# Antibody contacts with sporulation protein SsgA

The target is sporulation protein SsgA: MHALTTPITMRLITGERHTRDLDVAWSYRPDDPCVISLDFRGSGSDAVWELSRDLLAAGVRTPAGEGDVHVSPFDGTRTLIALGGVEGVALLAVRTEELDRFLAATDELVPAGSEHSRIDWDHDLARLLAG

The starting antibody Fv, with heavy (H:) and light (L:) chains each numbered sequentially, is: VH: EVQLQQSGAELVKPGASVKLSCTASGFLILMLQIHWVKQRPEKGLEWIGRIYDVLGSIKYDPKFQDKATITADTSSNTAYLQLSSLTSEDTAVYYCAGQAANGFDYWGQGTTLTVSS VL: DIQMTQSPASLSASVGETVTITCRASGNIDNELAWYQQKQGKSPQLLVYNANNLQDGVPSRFSGSGSGTQYSLKINSLQPEDFGSYYCQHYDDDSVTFGGGTKLEIK

Co-folded model of the target and the binder:
């Protein structure tokens, strides 16, 4: 199965009426089916964030948070994602239709609620022991 | 699950100021619109204003512009309503309410303020 | 500035009856309207948003309708737990306005 990777523009909110657009690579791998990766390295950062797919799906409709990641509706067209760290919270807006489209594509590869059936325990264990 | 917990009842004298609090759990308060609502028995529900801290945006009903100050503190995950120059007309229950995208989905339990000499 | 006129101010009805509460806006509000229930001694609870969308967990005997300047909340087959006060609310980006409220008493 092939990984999904797509660029999505996200808007970093840095203050009142101050924003900066970032090109972020969103990735999903069927062999790591609970996780969506956001790669900011193409935008001059060295950050890669791994987010729960279920959290993103829930946060599109109602406020949802786990650990350092919080997701909620922002307005009628955008979803807000907060990424927390020791130095503060990064606030990023993404168009909800683009997020929904990405989530739908991941659901076609591995339907929500069937993620644990995609884990190949014998294969993953063999790779770990070979290394 | 988002929950809003408000500070306890206040009994204060006319002319004083009071600061009421609304602490969120289960979510970051800066990502919610936090509204303040006054309820006196004869007046029903009155909107005071709201803060949307992610945008640095604060709005007030004109009737409360000179009475109320709304703030938030992200480190304590708490929103505040400060009421100044208190009179008997300020005696009411005050609610905080959270809004994500649709109506006021989350409500605090209310804080009773009594202004009495 | 949008004004909301809610009627009736009070209403008595028997269990099993159908009641309708109305809200009239001073100008077109494009379905930016919500309905709340408040039981005695408790916080308000959202029933309906965007005029006709039922909030999750609200019984289907509640429904909202209307457009433009006229909106209604309908409660079919009234139950004892429906006693309390009901408020309409207009909201937009800048402001929120509540209706005057309707006190519903069950006989």
């Amino acid at each position: 199965m092939h990984a999904l990777t797509t660029p999505i523009t996200m808007r970093l909110i840095t203050g009142e009426r101050h924003t900066r657009d970032l090109d972020v690579a969103w990735s999903y791998r069927p062999d790591d089916p609970c996780v969506i990766s956001l790669d900011f390295r193409g935008s001059g950062s060295d950050a890669v964030w791994e987010l729960s797919r279920d959290l993103l799906a829930a946060g599109v409709r109602t406020p949802a948070g786990e650990g350092d990641v919080h997701v909620s509706p922002f307005d009628g067209t955008r979803t807000l994602i907060a990424l927390g760290g020791v130095e503060g919270v990064a606030l990023l807006a993404v168009r909800t239709e683009e997020l929904d489209r990405f989530l739908a594509a991941t659901d076609e590869l591995v339907p929500a609620g069937s993620e644990h059936s995609r884990i190949d325990w014998d294969h993953d264990l063999a790779r770990l022991l070979a290394g | 699950e988002v929950q809003l917990q408000q500070s306890g009842a206040e009994l204060v004298k006319p002319g004083a100021s009071v600061k009421l609090s609304c602490t969120a759990s289960g979510f970051l308060i800066l990502m919610l619109q936090i509204h303040w609502v006054k309820q006196r028995p004869e007046k029903g529900l009155e909107w005071i204003g709201r803060i949307y801290d992610v945008l640095g945006s604060i709005k007030y009903d004109p009737k409360f512009q000179d009475k109320a100050t709304i703030t938030a503190d992200t480190s304590s995950n708490t929103a505040y309503l400060q009421l100044s120059s208190l009179t008997s007309e300020d005696t009411a229950v005050y609610y905080c309410a959270g809004q994500a995208a649709n109506g006021f989905d989350y409500w605090g339990q209310g804080t009773t303020l009594t202004v009495s000499s | 500035d949008i004004q909301m006129t809610q009627s009736p101010a009070s209403l008595s009805a028997s269990v099993g009856e159908t009641v309708t509460i109305t809200c009239r806006a001073s100008g077109n509000i494009d379905n930016e309207l919500a309905w709340y229930q408040q039981k005695q001694g408790k916080s308000p609870q959202l029933l309906v948003y965007n005029a006709n969308n039922l909030q999750d967990g609200v019984p289907s005997r509640f429904s909202g309708s209307g457009s433009g300047t006229q909106y209604s909340l309908k409660i079919n087959s009234l139950q004892p737990e429906d006693f309390g006060s009901y408020y309409c609310q207009h909201y937009d980006d800048d402001s929120v306005t509540f209706g005057g409220g309707t006190k519903l008493e069950i006989k």

Every structure and binding outcome described here is a computational prediction, not a measurement.

## CDR-H2 and the target's Phe74

Round 1 makes the substitution H:Y52W. The original H:Tyr52 packs against the target's Phe74 and hydrogen-bonds to its backbone. Computed binding stays about level, so the starting sequence remains the working design. Tryptophan keeps the packing but loses the hydrogen bond, while framework residue H:Val2 gains a contact with target Pro63. Either aromatic ring seems adequate here.

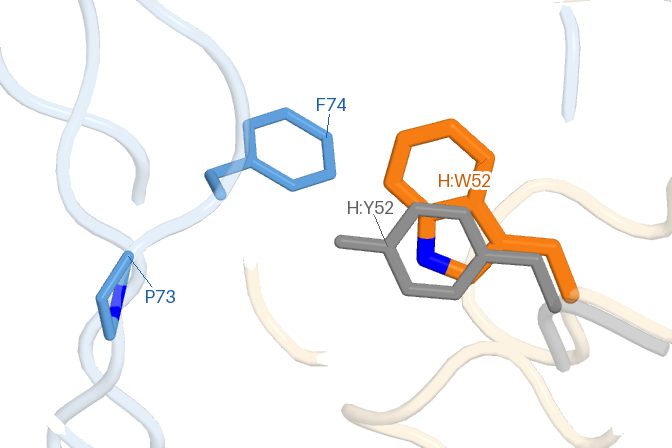
H:Y52W beside target Pro73 and Phe74, with the old side chain in gray, the new one in orange and target residues in blue. In every panel, a dashed line is a polar contact in that particular model; the description keeps to bonds found in a majority of the models.

Round 2 tries H:L32V/L55I, replacing leucines that rest on target Pro63 and Phe74, respectively. The variant comes out behind in the prediction and is set aside. Both new residues keep those partners, and H:Met31 gains target Ser72, but H:Phe27 loses target Ala64, His70 and Val71. Branching close to the backbone may shift the loops, though neither substitution can be blamed individually.

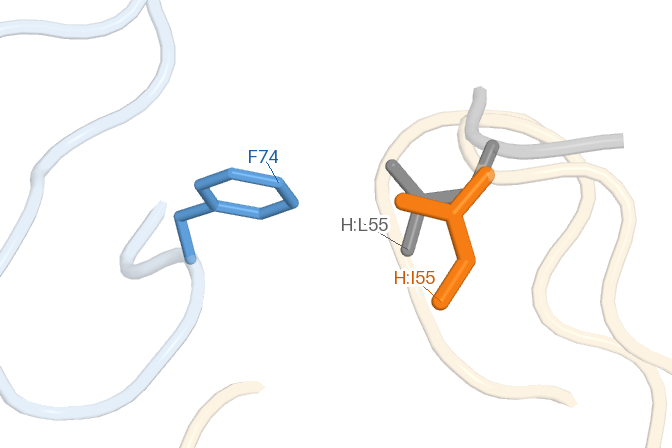
H:L55I next to target Phe74.

## CDR-H1 and the surface around Pro63 and His70

Round 3 introduces H:F27R in CDR-H1, where the phenylalanine lies across target Pro63, Ala64, His70, Val71 and Ser72. Computed binding goes down sharply. The model no longer places the antibody reliably, so no new contacts can be read. A flexible, charged side chain is probably a poor substitute for a flat nonpolar ring on this patch.

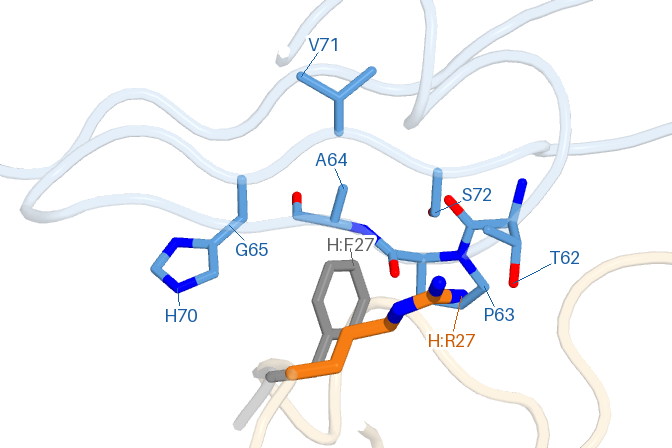
H:F27R overlaid on the earlier pose, near target Pro63, Ala64, His70, Val71 and Ser72.

Round 4 combines H:F27S/M31D/G56K/Y106V. Besides H:Phe27, this replaces H:Met31, which packs on target His70, Val71, Leu80 and Ala82; H:Gly56, which grazes target Glu16; and H:Tyr106, which hydrogen-bonds to target Thr62. The variant is predicted to bind far worse, and its position on the target is uncertain. Serine gives up the ring, and aspartate brings a charge to a largely hydrophobic site. Both are plausible costs, but the four effects cannot be separated.

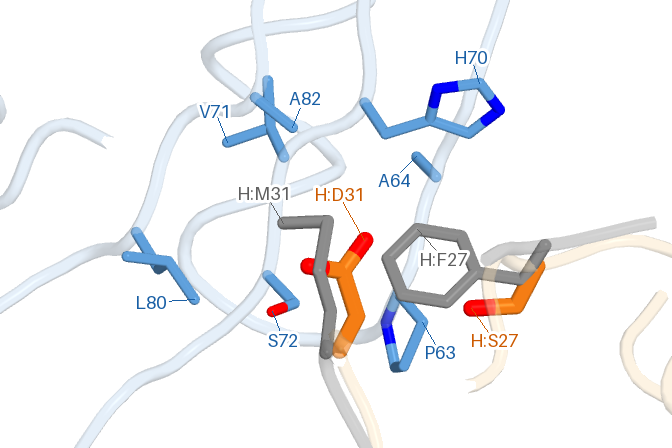
H:M31D and H:F27S overlaid on the earlier pose, with target Pro63, His70, Leu80 and Ala82 among their neighbors.

Round 5 returns to the ring spanning target Pro63 and His70 with H:F27I alone. The modelled interface deteriorates badly, leaving no dependable binding geometry. Since isoleucine is also nonpolar, hydrophobicity alone appears insufficient. Together with the arginine result, this suggests that the ring's breadth and flatness matter.

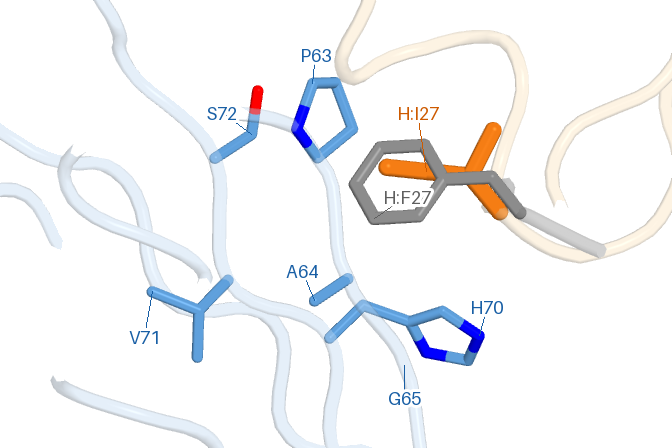
H:F27I among target Pro63, Ala64, Gly65, His70, Val71 and Ser72.

## CDR-H3 and its neighboring loops

Round 6 pairs H:L55G/Y106K, replacing the leucine on target Phe74 and the tyrosine bonded to target Thr62. The pair is predicted to destabilize the complex greatly, and no clear arrangement emerges. Glycine has no side chain to pack with, and lysine is unlikely to reproduce tyrosine's hydrogen-bond geometry. Either loss could be responsible.

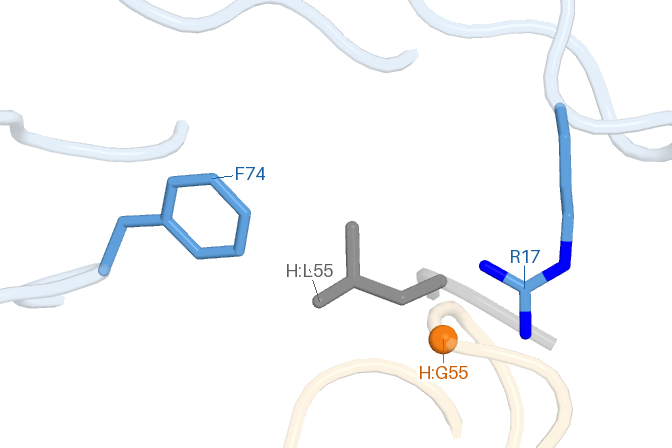
H:L55G near target Arg17 and Phe74.

In round 7, H:L32T/A100T changes a CDR-H1 leucine and a CDR-H3 alanine that both pack on target Pro63. The variant comes out far behind in the prediction, with its docking unresolved. Proline offers a nonpolar ring, so surrounding it with branched, hydroxyl-bearing side chains may spoil the fit or bury unpaired polar groups.

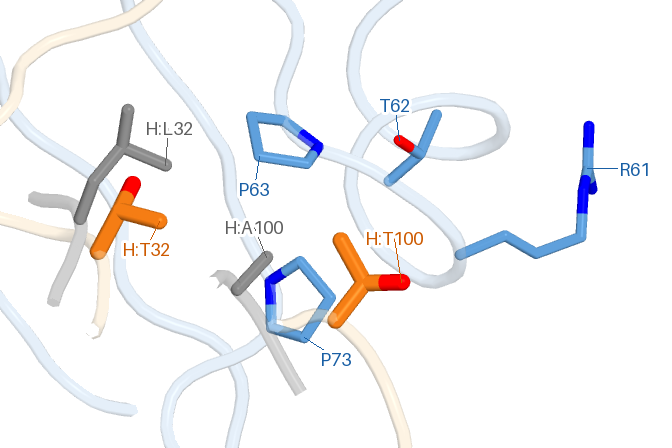
H:A100T and H:L32T near target Arg61, Thr62, Pro63 and Pro73.

Round 8 tests the hydrogen-bond partner of target Thr62 on its own, with H:Y106L. Computed binding goes down, and the pose becomes uncertain. Leucine lacks both the hydroxyl and the ring that positions it, so either may matter. The valine and lysine tried earlier also lack this combination.

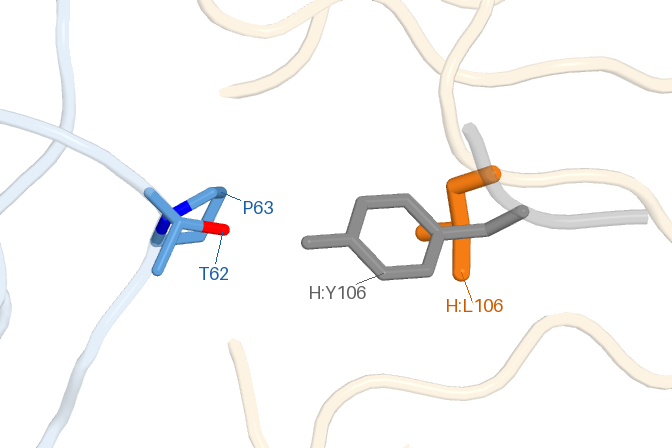
H:Y106L beside target Thr62 and Pro63.

Round 9 applies H:L28Q/A100Y to the leucine on target His70 and the alanine on target Pro63. This design is predicted to bind much worse and has no trustworthy placement. Tyrosine may crowd a space suited to alanine, as threonine may have done, while glutamine makes the His70 contact more polar. Neither explanation is tested alone.

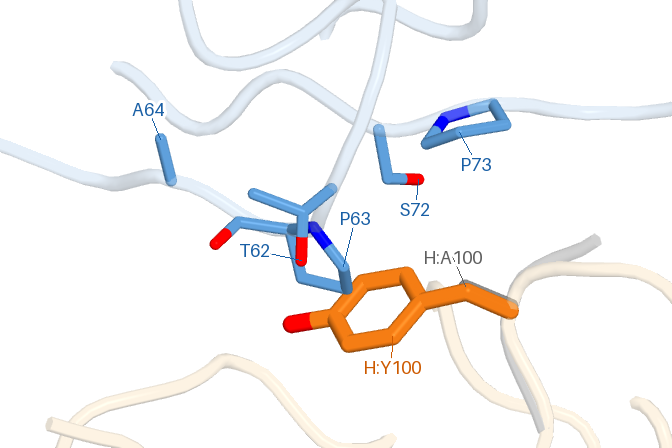
H:A100Y overlaid on the earlier pose, near target Thr62, Pro63, Ala64, Ser72 and Pro73.

## The Leu91 patch and the loop around Glu16

Round 10 makes H:L30W/G56D/A101G/F104M on what is still the starting sequence. H:Leu30 packs on target Leu91, H:Gly56 brushes target Glu16, H:Ala101 packs on target Pro73, and H:Phe104 has no consistent target contact. The modelled interface improves, and this variant becomes the working design.

H:Trp30 now reaches target Val89 as well as Leu91. H:Asp56 still only grazes Glu16, H:Gly101 lightly touches target Pro73, Phe74 and Asp75, and H:Met104 forms no lasting contact. Elsewhere, H:Val2 gains target Pro63 and H:Met31 loses target Val71. Wider coverage of hydrophobic strand residues by tryptophan is an attractive explanation, but the gain belongs to all four substitutions together.

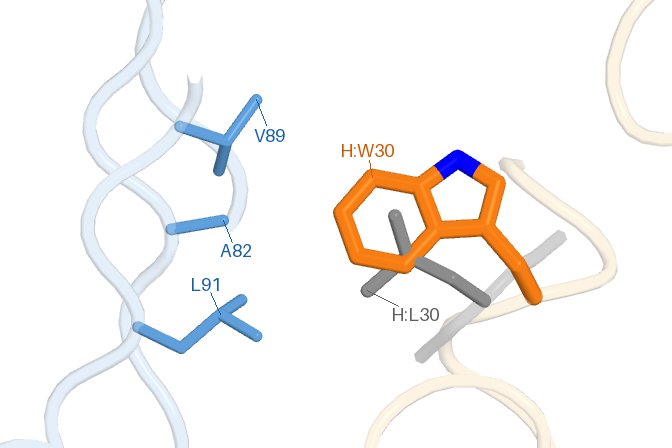
H:L30W against target Ala82, Val89 and Leu91.

Round 11 adds H:L28I/M31L/L32S/K59W. In the new working design, H:Leu28 packs on target His70, H:Met31 on His70, Leu80 and Ala82, and H:Leu32 just reaches Pro63. H:Lys59 forms a salt bridge with target Glu16. Computed binding falls steeply, and the model cannot settle on a complex. Tryptophan cannot maintain the salt bridge, and three changes in CDR-H1 may reshape that loop, but their shares of the loss are unknown.

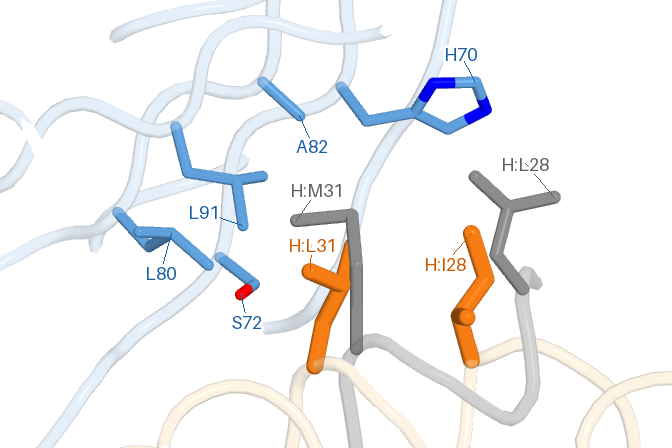
H:M31L and H:L28I near target His70, Ser72, Leu80, Ala82 and Leu91.

Round 12 tries H:F27M/L55W/S57Y/G101R. Here H:Phe27 covers target Pro63, Ala64, His70 and Ser72. H:Leu55 packs on target Ile13, Glu16 and Phe74 and shares a backbone hydrogen bond with Glu16. H:Ser57 also packs against and hydrogen-bonds to Glu16, while H:Gly101 skims target residues 73 to 75.

The combination is predicted to destabilize the complex severely, and no reliable contacts can be assigned. Losing the ring at H:27 again accompanies a large drop, although the three bulkier replacements could also cause crowding.

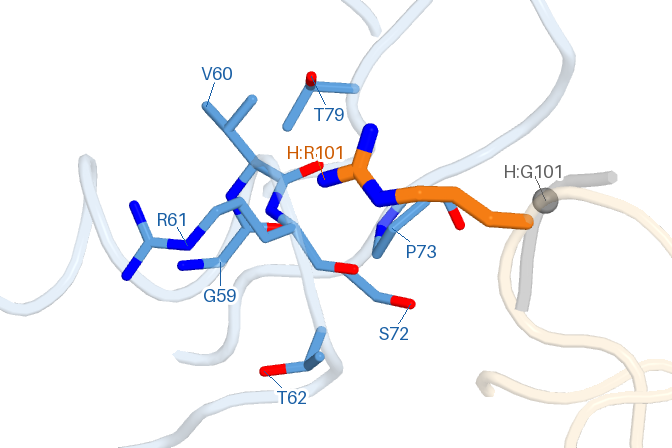
H:G101R overlaid on the earlier pose, near target Arg61, Thr62, Ser72, Pro73 and Thr79.

## The interface rim and the light chain

Round 13 makes L:N53T in CDR-L2, at an asparagine with no regular target contact. Predicted binding is essentially unchanged, and the round 10 variant remains the working design. Threonine makes no steady contact either, consistent with a position that contributes little.

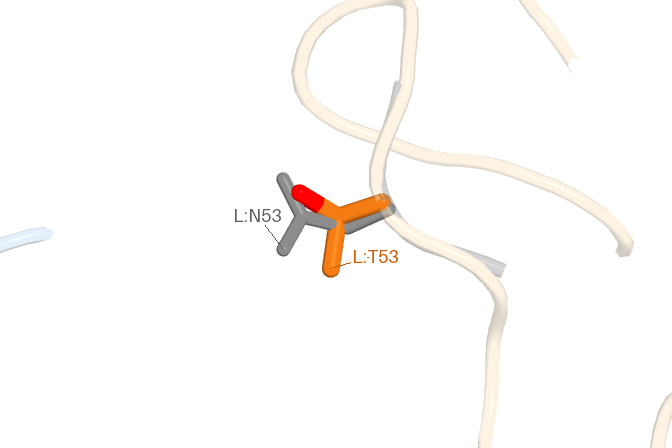
L:N53T, with no target residue close enough to be drawn.

Round 14 introduces H:V54A in CDR-H2, where valine packs on target Leu80 and Leu91. The variant comes out ahead in the prediction and becomes the working design. Alanine makes only glancing contact with Leu91, so added packing does not explain the gain. Valine may have been slightly crowded in a patch that H:Trp30 and H:Met31 also occupy.

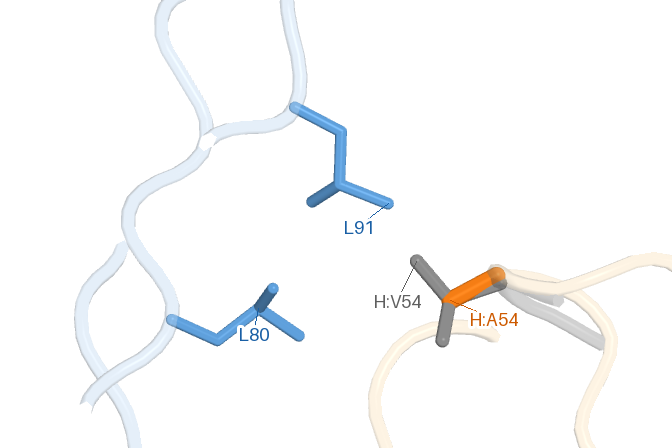
H:V54A beside target Leu80 and Leu91.

Round 15 combines H:D105A/L:E32N, replacing acidic residues in CDR-H3 and CDR-L1 that have no persistent target contact. Computed binding goes up, and both substitutions are kept. Neither new residue engages the target consistently, and H:Ser57 loses its packing on target Glu16, so the contacts do not account for the result. Removing negative charge may ease repulsion from this acidic target, or the loops may settle differently.

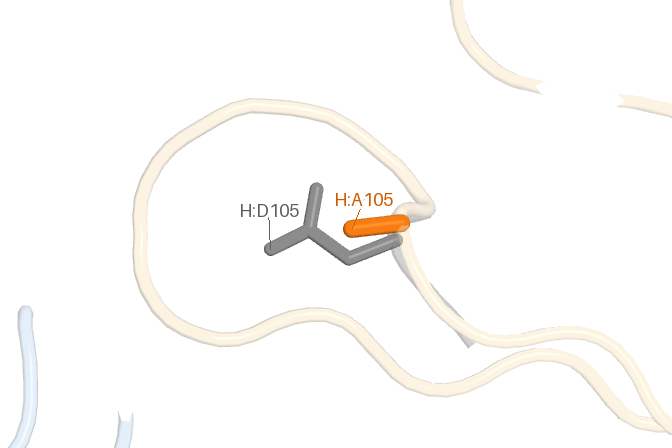
H:D105A, with no target residue near enough to be shown.

## The assembled interface

The best design overall is the round 15 variant, which carries H:L30W/V54A/G56D/A101G/F104M/D105A and L:E32N. It is predicted to bind far better than the starting antibody, through a confidently modelled interface.

Its sequence is: VH: EVQLQQSGAELVKPGASVKLSCTASGFLIWMLQIHWVKQRPEKGLEWIGRIYDALDSIKYDPKFQDKATITADTSSNTAYLQLSSLTSEDTAVYYCAGQAGNGMAYWGQGTTLTVSS VL: DIQMTQSPASLSASVGETVTITCRASGNIDNNLAWYQQKQGKSPQLLVYNANNLQDGVPSRFSGSGSGTQYSLKINSLQPEDFGSYYCQHYDDDSVTFGGGTKLEIK

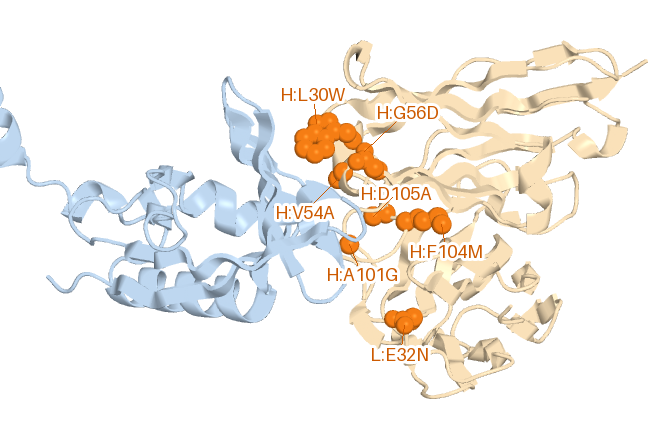
The whole final complex, with the target in pale blue, the binder in pale orange and side chains that differ from the start as orange spheres.

## What SsgA asks of a binder

The predictions favor a largely hydrophobic interface carried by the heavy chain. The clearest preferences are for phenylalanine at H:27, across target Pro63, Ala64, His70 and Ser72, and tyrosine at H:106, bonded to Thr62 and packed on Pro63. Small H:Ala100 and framework H:Val2 complete the contacts with that proline.

On the target's strands, the favored design places H:Leu28 on His70, H:Met31 on His70, Leu80 and Ala82, and a broad H:Trp30 on Ala82, Val89 and Leu91, though these positions were only varied in combination. Beside them, H:54 does better with alanine than valine. Target Phe74 is met by an aromatic residue at H:52, either tyrosine or tryptophan, and by H:Leu55, which also reaches Ile13.

The predictions argue against losing the ring at H:27 or the tyrosine at H:106. More tentatively, they disfavor enlarging H:100, placing polar or charged groups on the nonpolar patches, and breaking the H:Lys59 salt bridge to target Glu16. Away from the contacts, they favor neutral residues over acids at H:105 and L:32, taken as a pair.